# Side-chain swaps in a minibinder against a DsrE family protein

The target is a DsrE family protein from Ferroplasma.

Target sequence: MAEKMLIIIISGEKDKTKAMMGLTLAGHLNADTKVIFFGESEKLAASEDPEIGTLIKNLQDKNIIPIACSGYAEKNNIDAKLKEMKMEVRPISAVITDYVSKGYIPITF

Starting binder sequence: SAEEEMRRRLEEAYRKAREKGMKRVIDNLDALRDVFEEWVREGGPYAGRAMRVLLIYLSEVEEKL

The two are predicted to dock like this:
Amino acid sequence: MAEKMLIIIISGEKDKTKAMMGLTLAGHLNADTKVIFFGESEKLAASEDPEIGTLIKNLQDKNIIPIACSGYAEKNNIDAKLKEMKMEVRPISAVITDYVSKGYIPITF
Amino acid sequence: SAEEEMRRRLEEAYRKAREKGMKRVIDNLDALRDVFEEWVREGGPYAGRAMRVLLIYLSEVEEKL
């Protein structure tokens, strides 16, 4: 029975190592894994940081498409950039609520 | 216990990483310890599953030592 994991990345540039830990783990879990960027981590994702970019691409290569918070992204004018990076940009509270209701275990980084 | 196992393995991983001067690995261990301690403090219905997830990450860090 595969576990359902919801990896929520909230750590931004000031806590880059925690963000990298969450993204690395998401790519290595033997699970049905969903990945969310929420808050300052969205700026980190949009920053073109090569380590973060590589981790995001690795997830996408495994058909794990990260989802970013539309509210934060629009307020900070990075929604277009995140979409260009082939991420989804959605109202995140509804996304989190939906996945948790479906049995996804939320873990924050 | 998984908590005791995590603490023991973290201590040993720190020792090895410090001996080899592996600053990047030490940063990873610091982040892992911070998240682990937060989850231990909070507890909750996901604590056991969360601990298992952290042990997977620790295993991958250990492979770099």

All structures and binding changes here are predictions from a computational model, not measurements.

Trial 1. Given Y46V+I56M, predicted binding drops relative to the starting design, which remains the template, meaning the best design so far. In the template, binder Y46 rests on target I105 and P106, and binder I56 on target L25. The variant has no reliable modelled pose. Valine may be too short to replace the ring, but the effects of the two swaps cannot be separated.

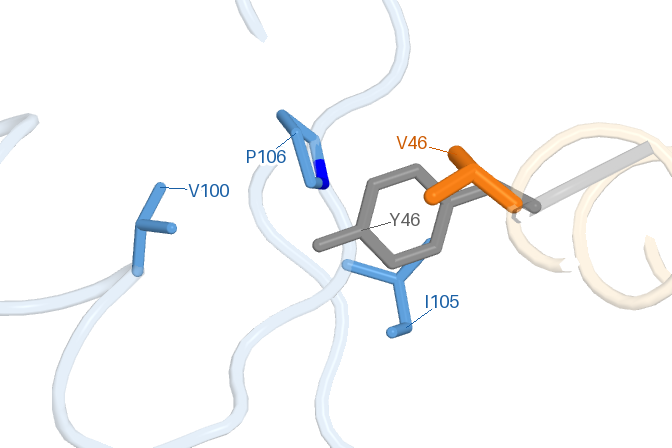
Y46V near target V100, I105 and P106, with the old side chain gray, the new one orange and target residues blue. In every panel, a dashed line is a polar contact in that particular model; only those that persist from model to model count as bonds in the text.

Trial 2. I56Y+Y57W, compared with the template, produces looser predicted binding. These neighbors on binder helix 3 originally cover a helical patch of the target, I56 meeting L25 and Y57 meeting M21 and T24. Both swaps add bulk, which may crowd that patch, although the variant's placement is too uncertain to show it.

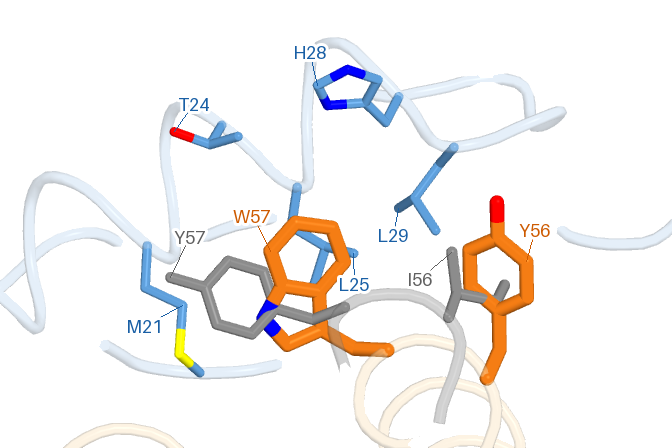
I56Y+Y57W beside target M21, T24, L25, H28 and L29.

Trial 3. Modelling Y57W alone suggests poorer binding to the target. Tyrosine's contacts with target M21 and T24 give way to an uncertain pose, so this swap is unfavorable even without I56Y. Tryptophan's fused rings may not fit a space that suits a single ring.

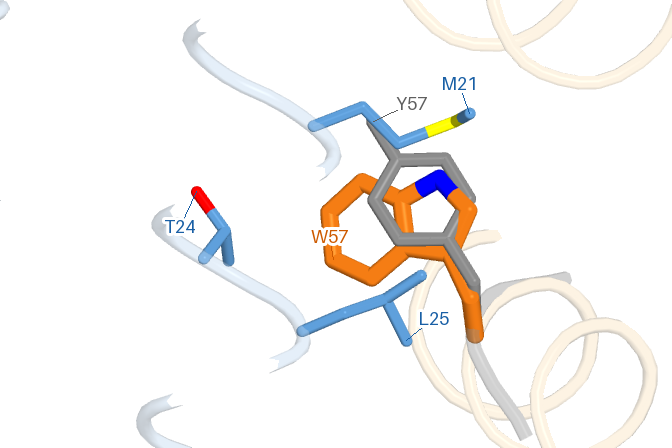
Y57W beside target M21, T24 and L25.

Trial 4. After A31Q+Y57I, computed binding deteriorates, and no dependable pose emerges. A31, on binder helix 2, normally sits against target T17 and K18, where glutamine may need too much room. Isoleucine also removes the flat ring that lies on target M21 and T24. Either change could be responsible.

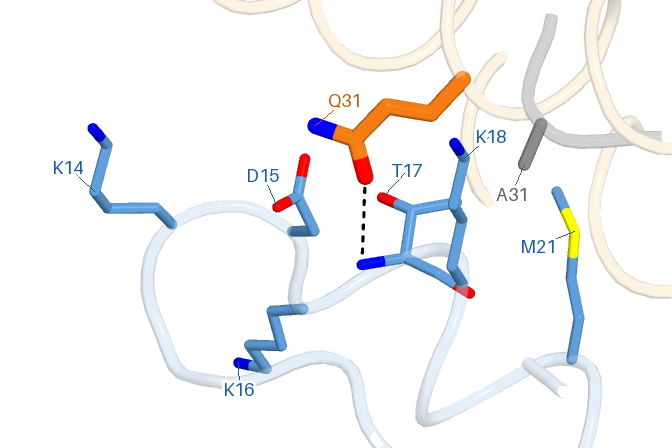
A31Q near target D15, T17, K18 and M21.

Trial 5. With W39E+E60K, the binder's predicted hold on the target loosens. In the template, binder W39 covers target I107 and F109, while binder E60 hydrogen-bonds to target H28. The swaps put a charge near hydrophobic residues and reverse another beside the histidine. Both are plausible costs, but the new contacts cannot be established.

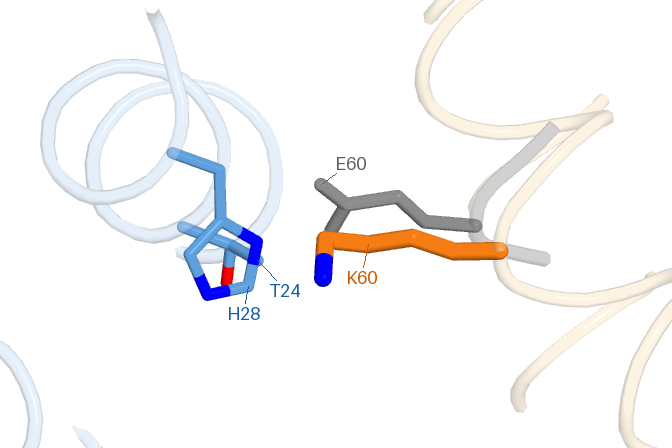
E60K near target T24 and H28, with the variant laid onto the template's pose.

Trial 6. Given N28F+Y57F, modelled binding falls. Binder N28 only grazes target T17, and phenylalanine puts a large nonpolar group at that edge. Y57F keeps the ring used against target M21 and T24 but removes its hydroxyl. With no trustworthy pose and neither swap tested alone, the cause stays open.

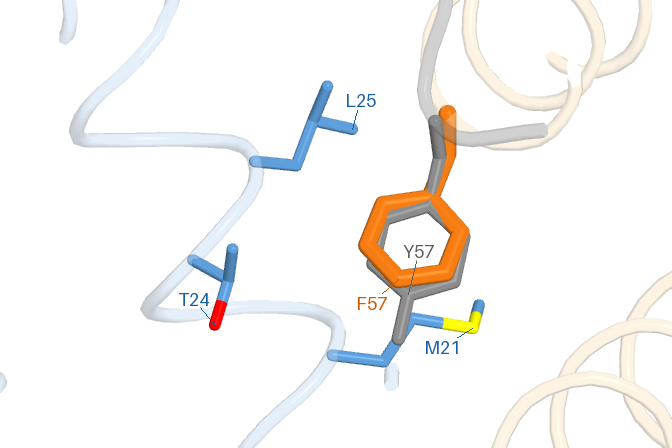
Y57F beside target M21, T24 and L25.

Trial 7. D34K+E60L, set against the template, produces much tighter predicted binding. Binder D34 lies against target K18, whereas K34 forms a salt bridge with target D15. Binder L60 gives up the hydrogen bond to target H28 but still leans on it, as a nonpolar side chain can on a histidine ring. Elsewhere, binder E38 gains a salt bridge to target K18, and binder L54 reaches target F109. Better charge pairing and packing may both contribute, and both swaps enter the template.

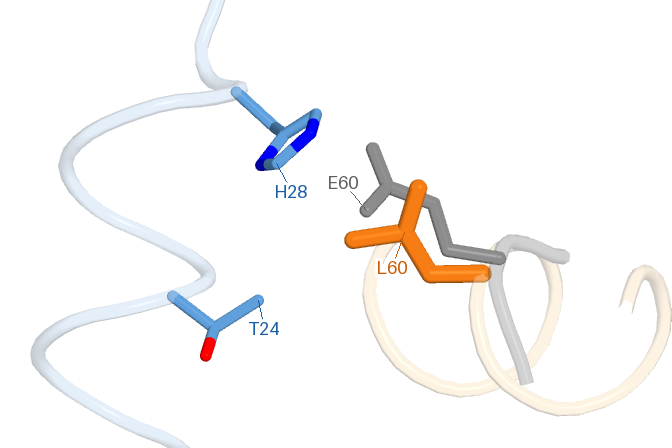
E60L beside target T24 and H28.

Trial 8. Modelling A31L+I56V suggests far poorer binding. Binder position 31 keeps target T17 but trades K18 for M21, while V56 touches target L25 and L29 as isoleucine does. Although binder W39 picks up target F109, binder R24, L32 and L54 lose their respective contacts with target E51, M21 and F109. The larger leucine may displace its neighbors, though I56V could share the blame.

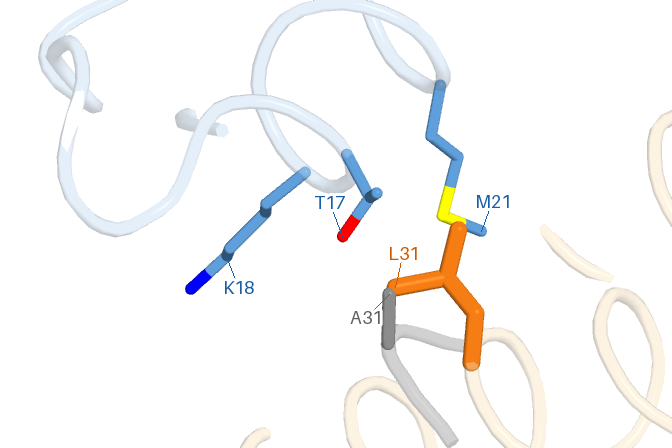
A31L beside target T17, K18 and M21.

Trial 9. After L32W+R49N, predicted binding deteriorates sharply, and the binder cannot be placed with confidence. In the template, binder L32 meets target M21, while binder R49 lies along target E3, M5 and I105 and forms a salt bridge with E3. Tryptophan may be too bulky, and asparagine has neither arginine's reach nor its charge.

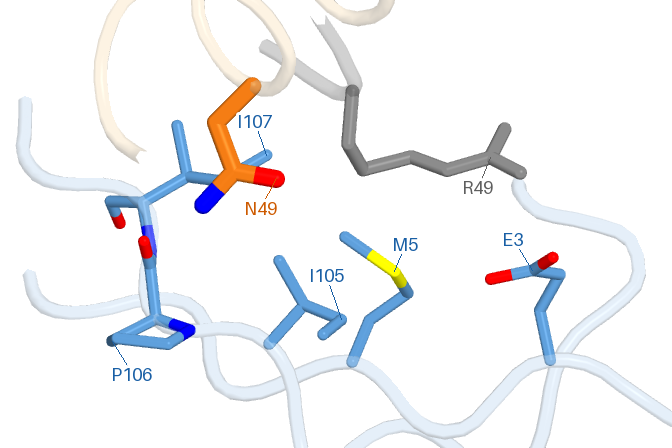
R49N near target E3, M5 and I105, with the variant laid onto the template's pose.

Trial 10. With R24N+R49S, the modelled hold loosens greatly. The salt bridges from binder R24 to target E51 and from binder R49 to target E3 disappear, and the binder adopts a different pose. Its N24 now hydrogen-bonds to target E3 and the backbone of M1, while its S49 merely brushes target K18 and M21. The arginines may therefore help orient the binder.

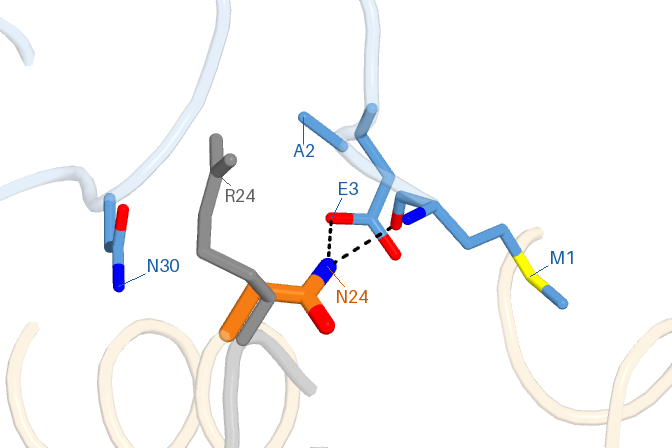
R24N near target M1, A2, E3 and N30, with the old binder laid onto the new pose.

Trial 11. Given V53A, computed binding drops steeply. V53, on binder helix 3, spans target L25 in a helix and target I107 in a strand. Alanine leaves no convincing pose, which suggests that the branched side chain fills an important hydrophobic space between the two.

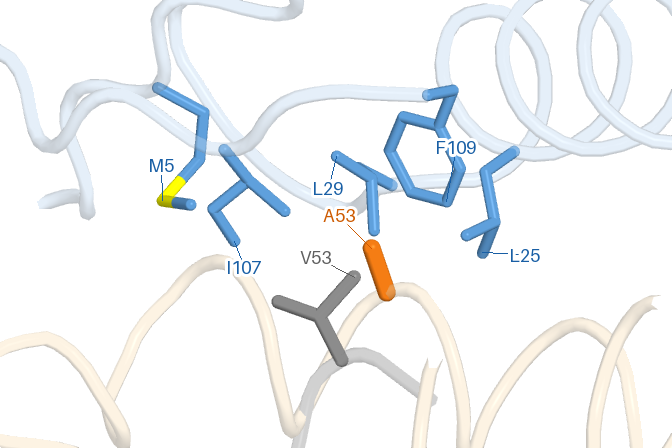
V53A among target M5, L25, L29, I107 and F109, with the variant laid onto the template's pose.

Trial 12. E38Q+W39V, compared with the template, produces tighter predicted binding. Binder position 38 exchanges its salt bridge with target K18 for a hydrogen bond to the backbone of target T108, a role that suits glutamine's amide. Binder W39 touches target I107, but V39 has no consistent partner. The new bond may outweigh the lost contacts, or removing the bulky ring may let the helix settle. Both swaps are carried forward.

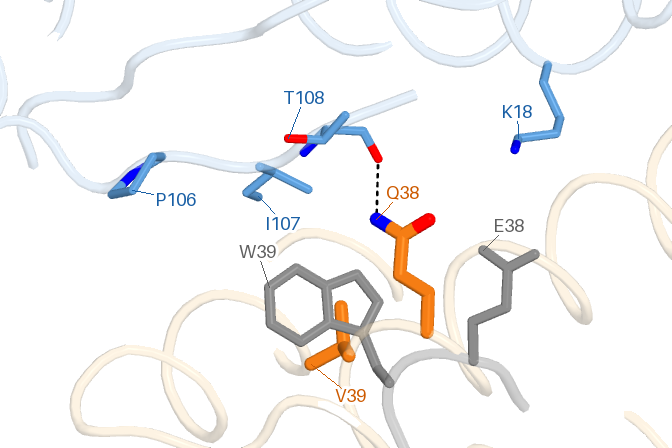
E38Q+W39V near target K18, P106, I107 and T108.

Trial 13. Modelling R49Y suggests much poorer binding. Arginine lies against target E3 and I105, whereas tyrosine meets target K18 in a shifted pose, and binder Q38 loses its bond to target T108. As in trials 9 and 10, a long, flexible, positive side chain seems better suited to the area around target E3.

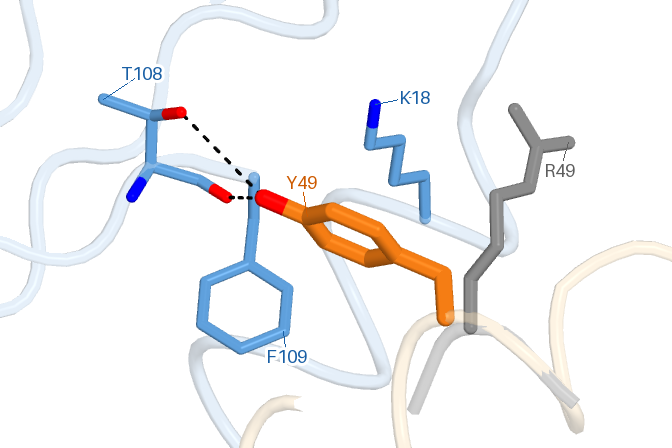
R49Y near target K18, T108 and F109, with the old binder laid onto the new pose.

Trial 14. After Y57W, now made on the updated template, predicted binding deteriorates severely. Tyrosine here contacts target M21, T24 and L25, and tryptophan again yields no reliable placement. Every variant that replaces binder Y57 fares worse, consistent with a close fit to tyrosine, though only tryptophan is tested alone.

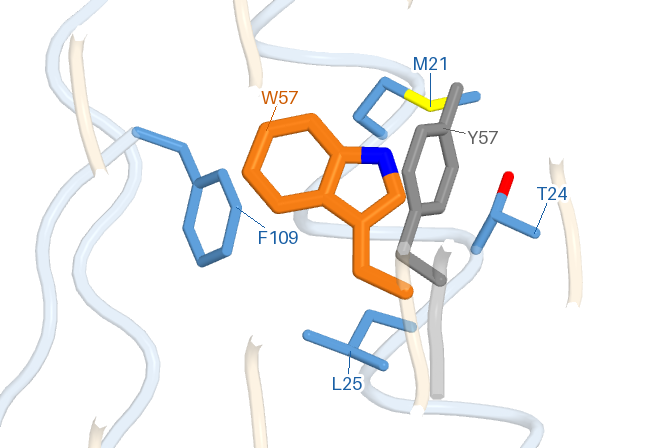
Y57W near target M21, T24, L25 and F109.

Trial 15. With A50K, the binder's computed hold tightens. Alanine touches only target I107, while lysine lies along both I105 and I107 and hydrogen-bonds to the backbone of target P106. Its hydrocarbon stem and amino tip appear to suit a strand that offers nonpolar side chains and a backbone carbonyl. Nearby, binder L54 replaces V53 on target I107, and binder Y46 lets go of target P106. A50K joins the template.

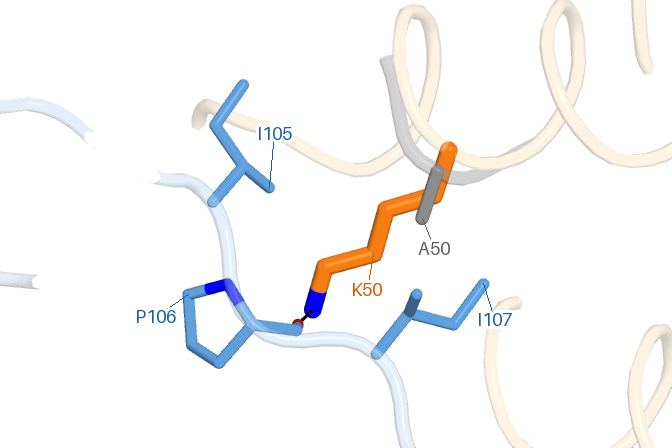
A50K beside target I105, P106 and I107.

Trial 16. Given Q38H, predicted binding stays about level, and the template keeps Q38. Histidine loses the bond to the backbone of target T108 and finds no lasting contact, while binder K34 loses target D15 and K18. The contacts do not explain why this costs so little, but the result cautions against crediting trial 12 to glutamine's bond alone.

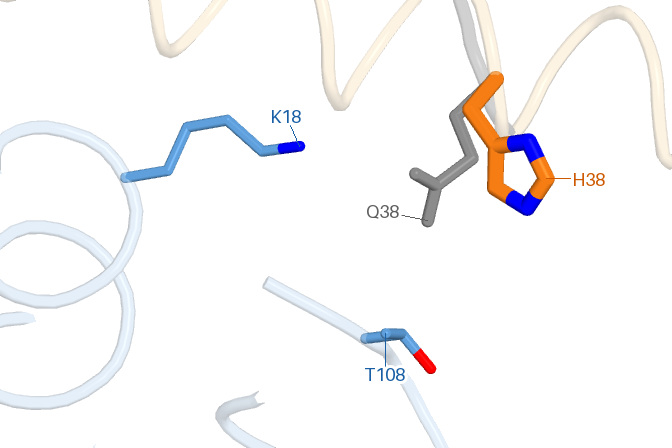
Q38H near target K18 and T108.

Trial 17. V39E, set against the template, produces roughly equivalent modelled binding, so V39 stays. Valine only skims target I107, and glutamate is similarly marginal against target I107 and T108. This position probably now sits at the rim, where a charge can remain in water.

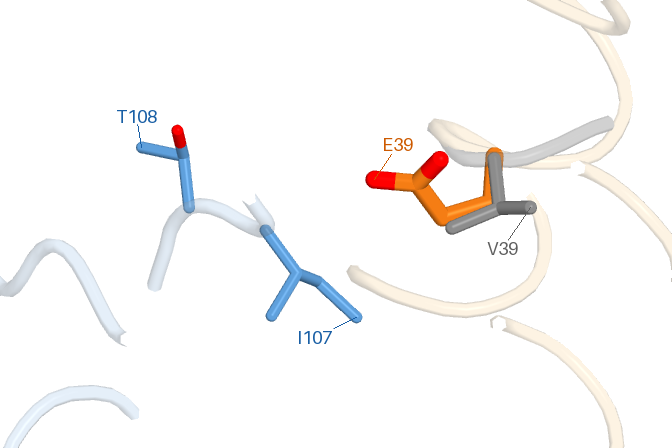
V39E near target I107 and T108.

The best design carries D34K+E38Q+W39V+A50K+E60L. It has a confidently modelled interface and is predicted to bind far better than the start.

Final binder sequence: SAEEEMRRRLEEAYRKAREKGMKRVIDNLDALRKVFEQVVREGGPYAGRKMRVLLIYLSLVEEKL

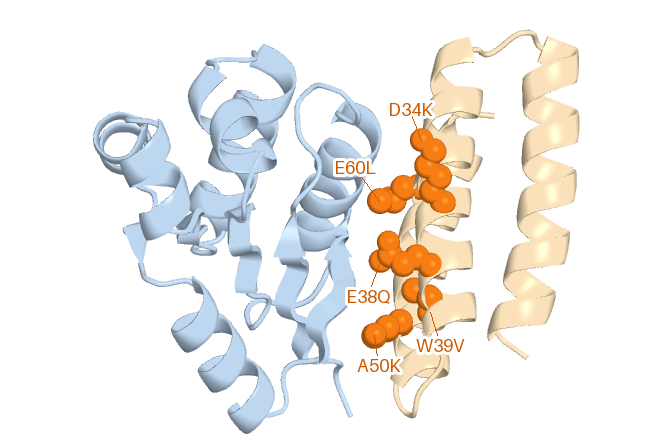
The final complex, with the target pale blue, the binder pale orange and side chains that differ from the start as orange spheres.

The predictions favor a binder that covers this target's hydrophobic surface with closely fitted side chains. On binder helix 3, that means a branched V53 against target M5, L25 and L29, a tyrosine at 57 against target M21 and T24, and aliphatic L54, I56 and L60 against target I107 and F109, L25, and H28, respectively. Binder helix 2 adds a small A31 beside target T17 and K18, with its L32 and V35 on target M21.

Around that core, the predictions favor long, positive side chains: binder R24 by target E51, binder R49 by target E3, and binder K50 reaching the backbone of target P106, alongside binder Y46 on target I105. The polar contacts of binder K34 and Q38 appear more dispensable, and position 39 accepts valine or glutamate in the final setting. The clearest changes to avoid in the binder are shrinking V53, enlarging Y57 and replacing R49. Added bulk at 31 or 32 and the loss of R24 also look unfavorable, though that evidence comes only from paired swaps.